Mutating a minibinder against the beta sliding clamp

The starting design was a 64-residue minibinder that laid two helices against the beta sliding clamp, the ring that tethers bacterial DNA polymerase to DNA. All structures and binding effects described here are computed estimates, untested by experiment.

Target sequence: MKLTIERAALLKALGHVQSVVERRNTIPILSNILLSAEGDRLSFSATDLDMEIIDEGFAQIDVPGQITAPAHTLYEIVRKLPDGADVSLSFSGDDPRLVIQAGRSRFNLPVLPAGDFPVMSSDGLSSRIAVDTNELIRLIDKTRFAISTEETRYYLNGLYVHTVNEGGETKLRAVATDGHRLALAEMPAPEGAVGIPGVIVPRKTIAEARRLMESAGETVDLQVSPQKVRFEFGAAALTSKVIDGAFPDYMRVIPRDNAKILTLDNDLFAKAVDRVATISAEKSRSVKLAVEPGRITLTVRNMEAGQAVEEVEVDYDGEPFEIGFNARYLLDVCGQIAGPQAEFRFADPASPTLVVDPVDPGVKYVLMPLRV

Starting binder sequence: REEVTDEEVEDLRERVEWIREVLEEGDNNGSLTDDQRSYHTFFLELAEDELEDVLEERRRRRRR

In silico complex, binder last:
């Protein structure tokens, strides 16, 4: 294998694929990137056995071939090379090392055989569905905070992606919950999305896909099967196993008849919650809301650290009541409101609260209250 | 991973008990709609599963 590639192209592709490689691997080849030189392209592949990221770049290929090299070390070397450098990569059977040369700099890395590198099949995936990149980013950004990090309930450790038909309109919807809160975002279903299986996309996959979307064009191609999901970001692609399990019947928990409607300035409210929560012990984190016409009073009590109280003006004209929430969960939802105002819909102090964004009707948030 | 604290376990127990009380009181006085019963049942099941998992993890650590 012998080739020359521009540093910028090499760095971009390595940056895309090396992030899937775990810092520690019991199987040594999983620490490596597969490099494949053929035609006028250098191809890159990395995997953790559950997910695969591939990319490619234009290169002058003098001798075709394949080898695997240490992912993080190769990436760091290329990152430190001068801007505009041409990078020579070579490997010969006489010395089992990848030689990297740019100007006066020369490096040798240990290699492992390409034949030992795991391959992830894309068999059984659907036709390609072109999804608007900004809409897909929105679906992820509005919901990913609610993905559970508790490992024993695997069916909650991802983003549930499926289509729904409501009022004769088909939507592509993303849902996450950890059992304390729920986040939902949707978009008009792209052409060809009807009939895809609902799948739970793992949290790590969502993080990597979201990062790769920053380099994508106007659309991302999506393919779905009951076992796998694939995202194509131009030359870069991500293929992942989905979580094997049933996502909870979340539609049952979205309140439809909450009659106590409160509208507030989202930024002012979030800052007030953050201030009063300063005295919360890590243990408690609860905030009591005393809601009355035109006003809420936020109260946090900590037996050891004291009490915080702050009043916030709101648009509310119903009966007074008190309700408690986790301060972190309030702040997480407020961080996702795009408009200047948030709308809270309450039923009673023990029932789920619905939070909506008046400028983005395609998002819904459900918060379970705390006993106060 | 950090250990689950006694306070965190107690908070989960109180959450489970509170949802049970809401469902029981609603059944006794007929104050819950079918939708309200449905979403309280949903959250109860998730809270009970979470509590069970946390208690099993604590048992495993204490037996080591």
């Amino acid at each position: 294998m012998k080739l020359t590639i521009e540093r910028a192209a090499l760095l971009k592709a390595l940056g895309h694929v090396q992030s899937v490689v775990e810092r520690r691997n019991t199987i040594p080849i999983l620490s490596n990137i597969l490099l494949s030189a053929e035609g006028d392209r250098l191809s890159f592949s990395a995997t953790d056995l559950d997910m695969e990221i591939i990319d490619e770049g234009f290169a002058q290929i003098d001798v075709p071939g394949q080898i695997t090299a240490p992912a993080h070390t190769l990436y760091e070397i290329v990152r430190k090379l001068p801007d505009g450098a041409d990078v020579s990569l070579s490997f010969s059977g006489d010395d089992p090392r990848l030689v990297i040369q740019a100007g006066r700099s020369r490096f040798n890395l240990p290699v492992l055989p390409a034949g030992d590198f795991p391959v992830m099949s894309s068999d059984g995936l659907s036709s390609r569905i072109a999804v608007d990149t900004n809409e897909l980013i929105r679906l992820i950004d509005k919901t990913r905070f609610a993905i559970s990090t508790e490992e024993t309930r695997y069916y909650l450790n991802g983003l549930y992606v499926h289509t729904v038909n409501e009022g004769g309109e088909t939507k592509l919807r993303a849902v996450a919950t950890d059992g304390h809160r729920l986040a939902l975002a949707e978009m008009p279903a792209p052409e060809g999305a009807v009939g895809i299986p609902g799948v739970i996309v793992p949290r790590k996959t969502i993080a990597e896909a979201r990062r790769l979307m920053e380099s994508a064009g106007e659309t991302v191609d999506l393919q779905v099967s009951p076992q796998k999901v694939r995202f194509e970001f131009g030359a870069a692609a991500l293929t992942s196993k989905v979580i094997d399990g049933a996502f909870p019947d979340y539609m049952r928990v979205i309140p439809r008849d909450n009659a106590k409607i409160l509208t507030l300035d989202n930024d002012l409210f979030a800052k007030a919650v953050d201030r009063v929560a300063t005295i919360s012990a890590e243990k408690s984190r609860s905030v009591k809301l005393a809601v009355e016409p035109g006003r809420i009073t936020l109260t946090v009590r900590n037996m050891e650290a004291g009490q915080a109280v702050e009043e916030v003006e709101v648009d509310y004209d119903g009966e007074p009541f008190e309700i408690g929430f986790n301060a972190r969960y309030l702040l997480d939802v407020c961080g996702q409101i795009a408009g200047p105002q948030a709308e809270f819909r309450f039923a009673d102090p023990a029932s789920p609260t619905l939070v909506v964004d008046p400028v983005d009707p395609g998002v819904k948030y459900v918060l379970m209250p705390l006993r106060v | 991973r950090e250990e689950v604290t006694d306070e965190e376990v107690e908070d989960l127990r109180e959450r489970v008990e509170w949802i049970r009380e809401v469902l029981e009181e609603g059944d006794n006085n007929g104050s819950l709609t079918d939708d309200q019963r449905s979403y309280h049942t949903f959250f109860l099941e998730l809270a009970e599963d979470e509590l069970e998992d946390v208690l099993e993890e604590r048992r495993r650590r204490r037996r080591r």

On the binder's first helix, Arg15 reached the target's Gly179, His180 and Met368, while Trp18 rested against Pro349, Ala350 and the stretch from Pro369 to Arg371. On the second helix, Tyr39, Phe42 and Phe43 gathered around the target's Val253. Farther along, the binder's Glu50 and Asp53 hydrogen-bonded to the target's His180 and Thr152, respectively.

1. With histidine in place of Arg1 and glutamine in place of Glu7, the predicted verdict for binding was no change. Arg1, at the binder's tip, had formed a salt bridge with the target's Glu151, and Glu7, in the first helix, another with Lys283. Both disappeared, and His1 only grazed the target's Thr149. Exposed ion pairs compete with water, which may explain why these seemed dispensable. The starting design remained the baseline.

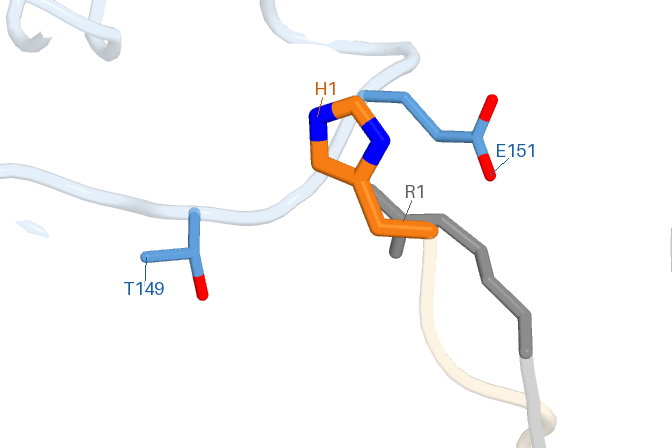
Histidine in place of Arg1 near the target's Thr149 and Glu151, with the old binder laid onto the new pose (old side chain gray, new orange, target blue). In every panel, a dashed line is a polar contact in that particular model; the text goes by what most predictions agree on, which may be fewer bonds.

2. With leucine in place of Tyr39, in the second helix, the binder was predicted to hold on about as tightly as the baseline. Leucine kept contact with the target's Val253 and Pro352 and added Pro255, but lacked the hydroxyl for tyrosine's hydrogen bond to Ser351. Neither the ring nor that bond appeared essential. The mutation was not kept.

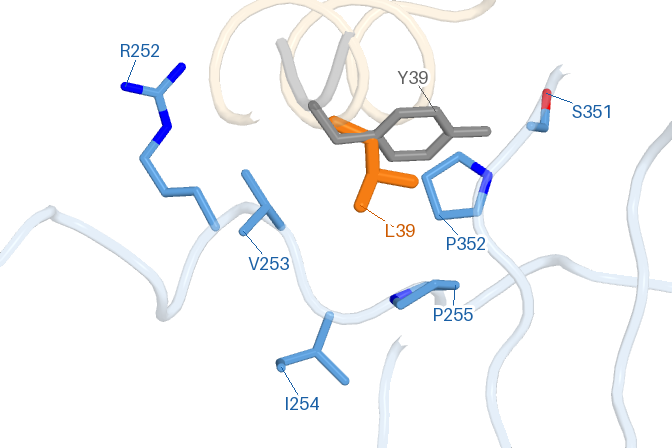
Leucine in place of Tyr39, with the target's Val253, Pro255, Ser351 and Pro352.

3. Modeling suggested that, with glutamine in place of Trp18 and glutamate in place of Ser38, the binder lost much of its affinity. No reliable bound arrangement emerged. Trp18 had covered a largely nonpolar patch including the target's Pro369 and Leu370, and Ser38 had hydrogen-bonded to Arg252. Losing the broad ring was a plausible cause, but the two mutations were not separated. Both were discarded.

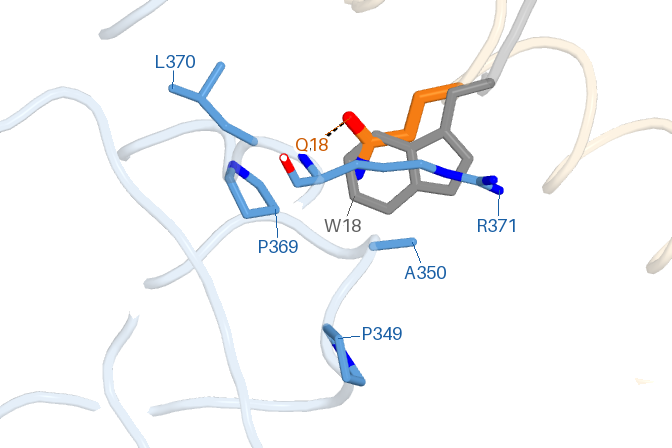
Glutamine in place of Trp18, with the target's Pro349, Ala350, Pro369, Leu370 and Arg371.

4. Glutamine in place of Tyr39 likely favored complex formation, by a large margin. It lay against the target's Val253, Pro255 and Pro352, without the hydrogen bond to Ser351. Elsewhere, the binder's Ile19 reached Met368 and its His40 bonded to the backbone of Ala350, while its Glu45 paired with Arg252 as Ser38 let go. Leucine had produced most of these shifts without benefit, so the contacts did not readily explain the gain. A polar amide may simply have suited this spot better. This variant became the baseline.

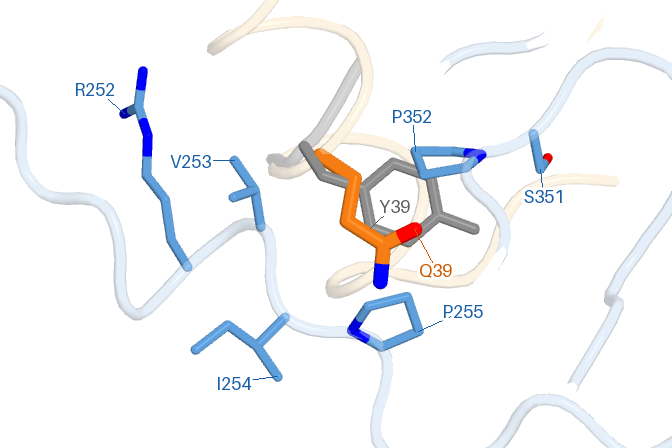
Glutamine in place of Tyr39, with the target's Val253, Pro255, Ser351 and Pro352.

5. When glutamine in place of Glu7 was introduced alone, the computed verdict was no change. In the new baseline, Glu7 only brushed the target's Ser284, and glutamine found no lasting partner, so removing the charge had little to disturb. Glu7 stayed.

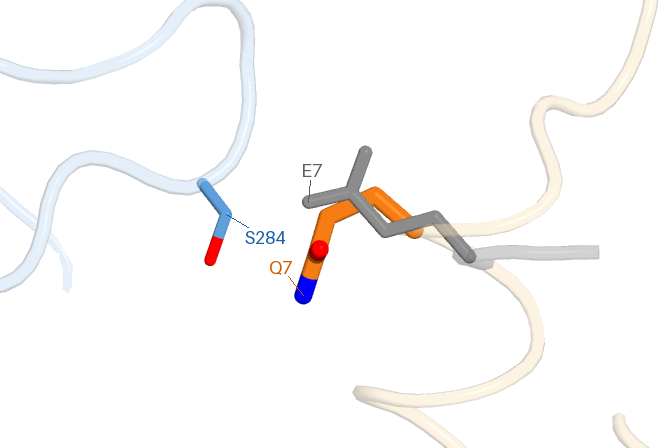
Glutamine in place of Glu7, near the target's Ser284.

6. With aspartate in place of Glu8 and tyrosine in place of Phe42, the binder was predicted to hold on more loosely than the baseline. Asp8, in the first helix, gained a salt bridge to the target's Lys283. Tyr42 kept phenylalanine's contacts with the target's Pro248, Asp249, Tyr250 and Val253 but lost Arg252, and the contacts made by the binder's Ile19 and Glu45 lapsed. A hydroxyl can be costly to bury, although neither mutation could be blamed alone. The baseline stood.

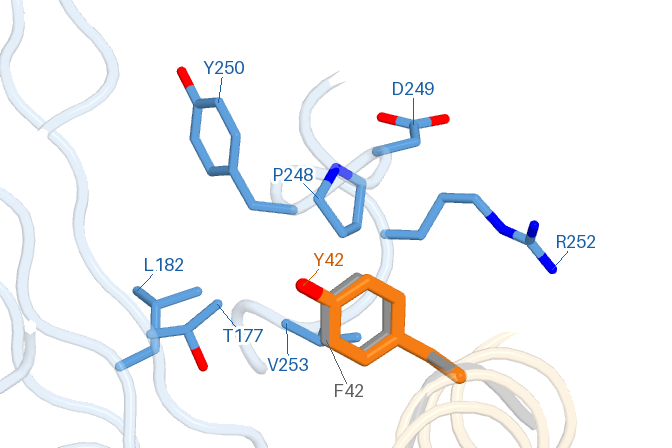
Tyrosine in place of Phe42, with target residues including Pro248, Tyr250, Arg252 and Val253.

7. Modeling suggested that the binder retained its affinity with glutamate in place of Asp11. The longer acid, on the first helix, skimmed the target's Lys283 as well as Ser284 but formed no salt bridge. It was not adopted.

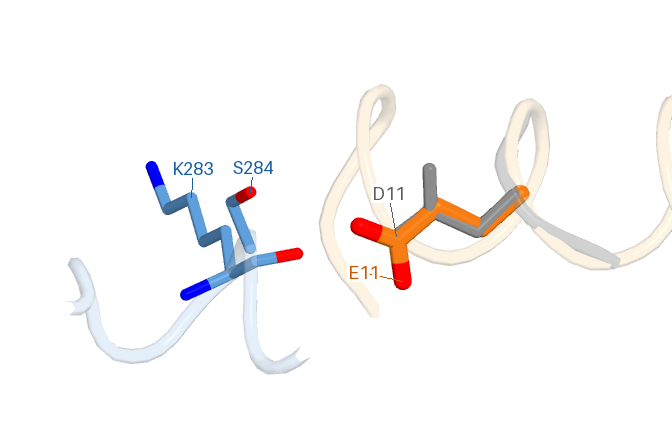
Glutamate in place of Asp11, near the target's Lys283 and Ser284.

8. Asparagine in place of Phe42 together with histidine in place of Phe43 likely disfavored complex formation strongly. The variant had no dependable docked position. Both phenylalanines had pressed on the target's Val253, with Phe43 also reaching Gly179, Pro352, Val366 and Met368. Smaller, polar side chains presumably could not replace this hydrophobic core, though each one's share of the loss was unknown. Both phenylalanines stayed.

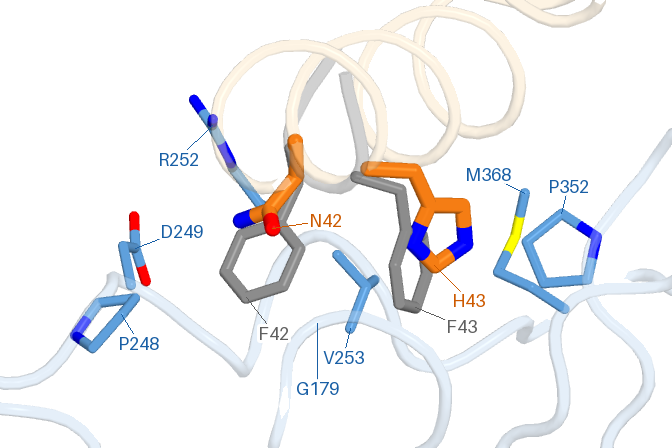
Asparagine in place of Phe42 and histidine in place of Phe43, laid onto the baseline's pose near the target's Pro248, Val253, Pro352 and Met368.

9. For alanine in place of Arg1, the predicted verdict was no change. Arg1 had no stable contact with the target in this baseline, and alanine made none either, consistent with a tip that contributed little. The baseline was unchanged.

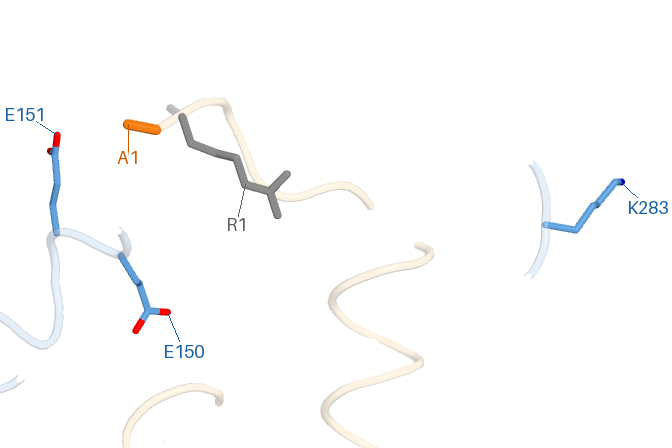
Alanine in place of Arg1, with the target's Glu150, Glu151 and Lys283.

10. With phenylalanine in place of Arg15 and isoleucine in place of Ser38, the binder was predicted to grip more tightly than the baseline. Phe15 gave up arginine's hydrogen bond to the backbone of the target's Gly179 and settled against His180 and Met368. Ile38 leaned on the target's Arg252, which serine had scarcely reached, and the binder's Asp35 replaced Glu45 as that arginine's salt-bridge partner. Added nonpolar contact probably helped, since even arginine offers a hydrocarbon stem to pack against, but the credit could not be divided. Both mutations entered the baseline.

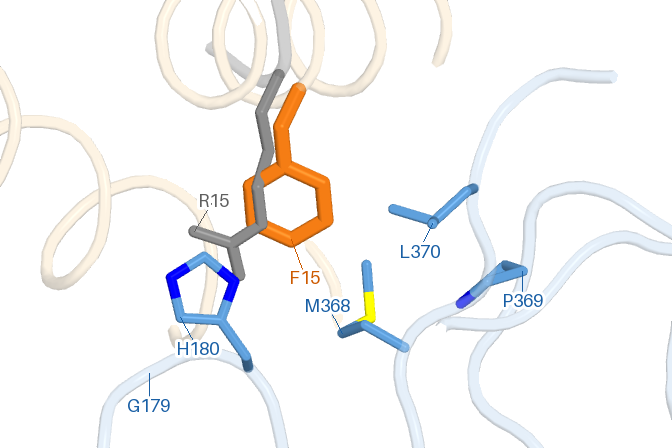
Phenylalanine in place of Arg15, with the target's Gly179, His180 and Met368.

11. Modeling suggested that, with isoleucine in place of Phe15 and phenylalanine in place of Gln39, the binder lost a great deal of affinity. Ile15 touched the target's Leu370 instead of His180 and Met368, and the binder's Phe43 also lost His180. Phe39 spread beyond glutamine's contacts onto the target's Arg252, Ile254 and Pro255. Lost packing at position 15, crowding at 39, or both might have been responsible; a wider footprint was no guarantee of a better fit. Neither mutation was kept.

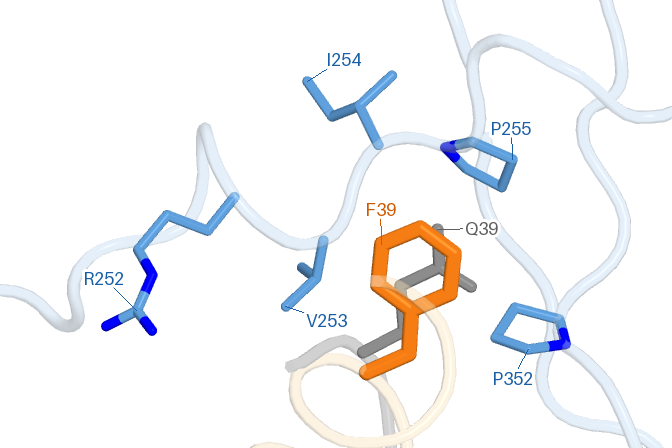
Phenylalanine in place of Gln39, with the target's Arg252, Val253, Ile254, Pro255 and Pro352.

12. Phenylalanine in place of Trp18 likely left complex formation unaffected. The smaller ring lost the target's Pro349 but still covered Ala350, Pro369, Leu370 and Arg371, and the binder's Phe15 gained contact with Leu370. Either aromatic ring apparently sufficed. Trp18 was retained.

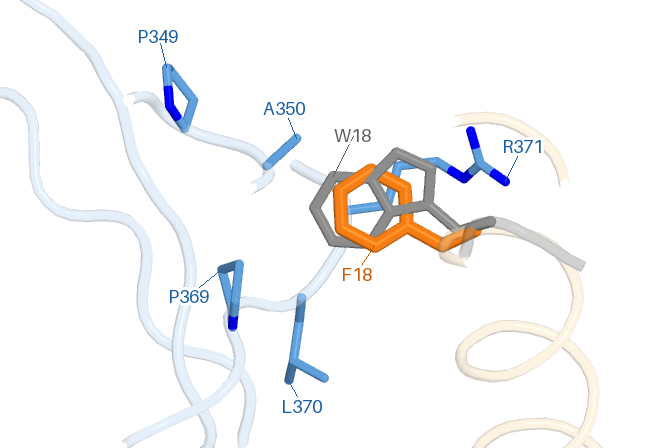
Phenylalanine in place of Trp18, with the target's Pro349, Ala350, Pro369, Leu370 and Arg371.

13. With arginine in place of Phe15 and methionine in place of Phe42, the computed verdict was impairment. The restored Arg15 kept contact with the target's His180 and Met368 and hydrogen-bonded to Gly179 and His180. Met42 reached the target's Pro248 and Val253 but lost Asp249 and Tyr250, while the binder's Ile19 slipped off Met368. The added hydrogen bonds apparently did not make up for removing two rings, whose separate costs remained unknown. The baseline was kept.

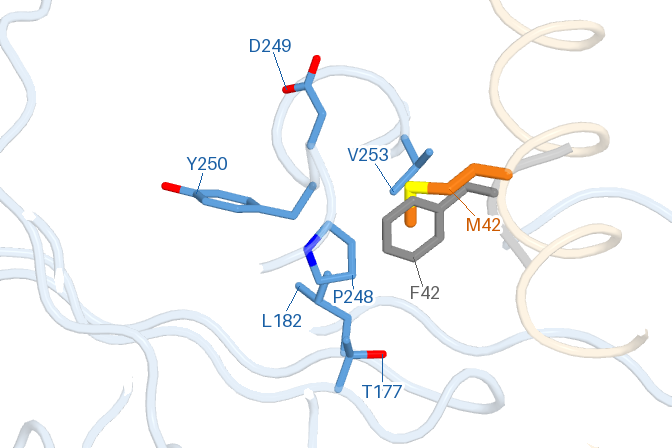
Methionine in place of Phe42, with the target's Pro248, Asp249, Tyr250 and Val253.

14. When glutamate in place of Asp11 was tried on the current baseline, the binder was expected to hold on about as tightly as before. A glancing contact with the target's Lys283 gave way to an equally faint one with Ser284. Asp11 stayed.

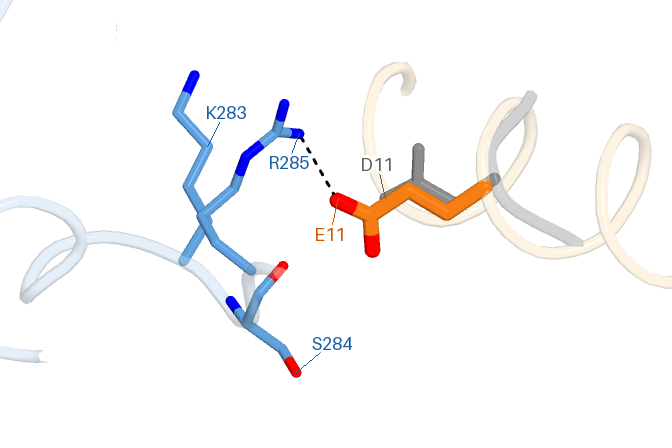
Glutamate in place of Asp11, beside the target's Lys283, Ser284 and Arg285.

15. Modeling suggested that the binder kept its affinity with asparagine in place of Asp53, late in the second helix. The amide preserved the hydrogen bond and packing with the target's Thr152 while removing a negative charge near Glu150. That repulsion had presumably been weak. The mutation was not carried forward.

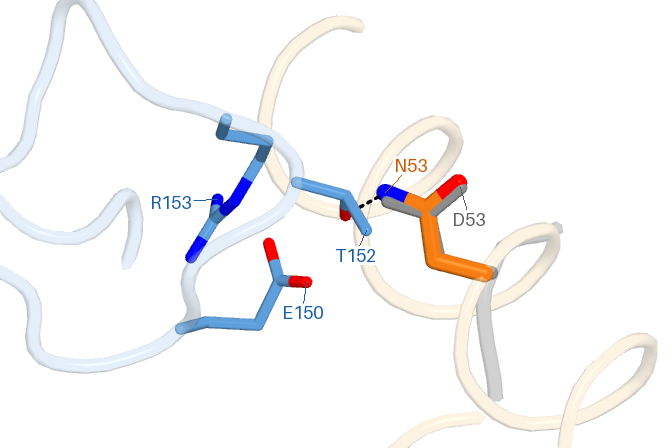
Asparagine in place of Asp53, with the target's Glu150, Thr152 and Arg153.

16. Arginine in place of Glu2 together with glutamate in place of Asp11 likely made no difference to complex formation. Position 2, near the binder's tip, stayed clear of the target with either charge, and Glu11 only brushed Lys283 and Ser284. The binder's Arg1 regained its salt bridge with the target's Glu151, to no evident benefit. The baseline stood.

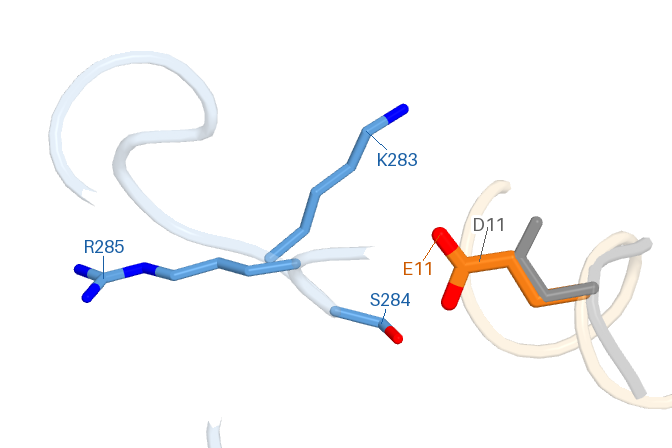
Glutamate in place of Asp11, with the target's Lys283, Ser284 and Arg285.

The best design overall was variant 10, carrying phenylalanine in place of Arg15, isoleucine in place of Ser38 and glutamine in place of Tyr39. It was predicted to bind far better than the starting design, with a confidently modeled interface.

Final binder sequence: REEVTDEEVEDLREFVEWIREVLEEGDNNGSLTDDQRIQHTFFLELAEDELEDVLEERRRRRRR

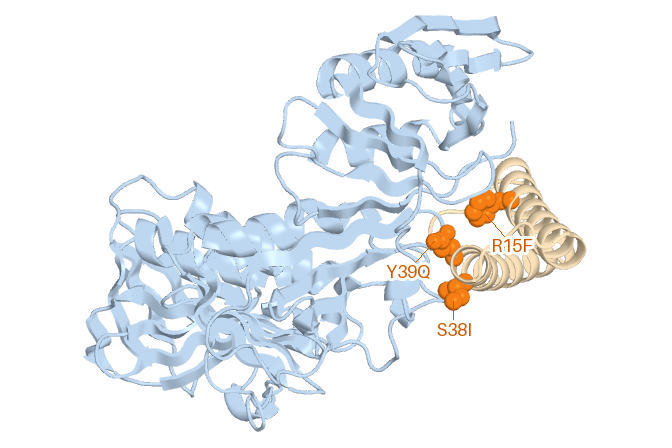
The whole final complex, with the target pale blue, the binder pale orange and side chains that differ from the start as orange spheres.

For this target, the predictions favored a hydrophobic center, with binder Phe42 and Phe43 around the target's Val253 and tryptophan or phenylalanine at binder position 18 over Pro369 and Leu370. They preferred glutamine to tyrosine or leucine at position 39. They also favored, as a pair, Phe15 against the target's His180 and Met368 and Ile38 against Arg252. Polar contacts bordered this center, including binder Glu21 with Arg371 and Glu50 with Arg153, though these two were never varied. Position 53 accepted either an acid or an amide beside the target's Thr152.

The predictions argued against trading the rings at 15, 18, 42 and 43 for polar or non-aromatic side chains, and against tyrosine at 42 or phenylalanine at 39, although all that evidence came from double mutations. They offered no reward for the adjustments of charge or length tried at binder positions 1, 2, 7 and 11.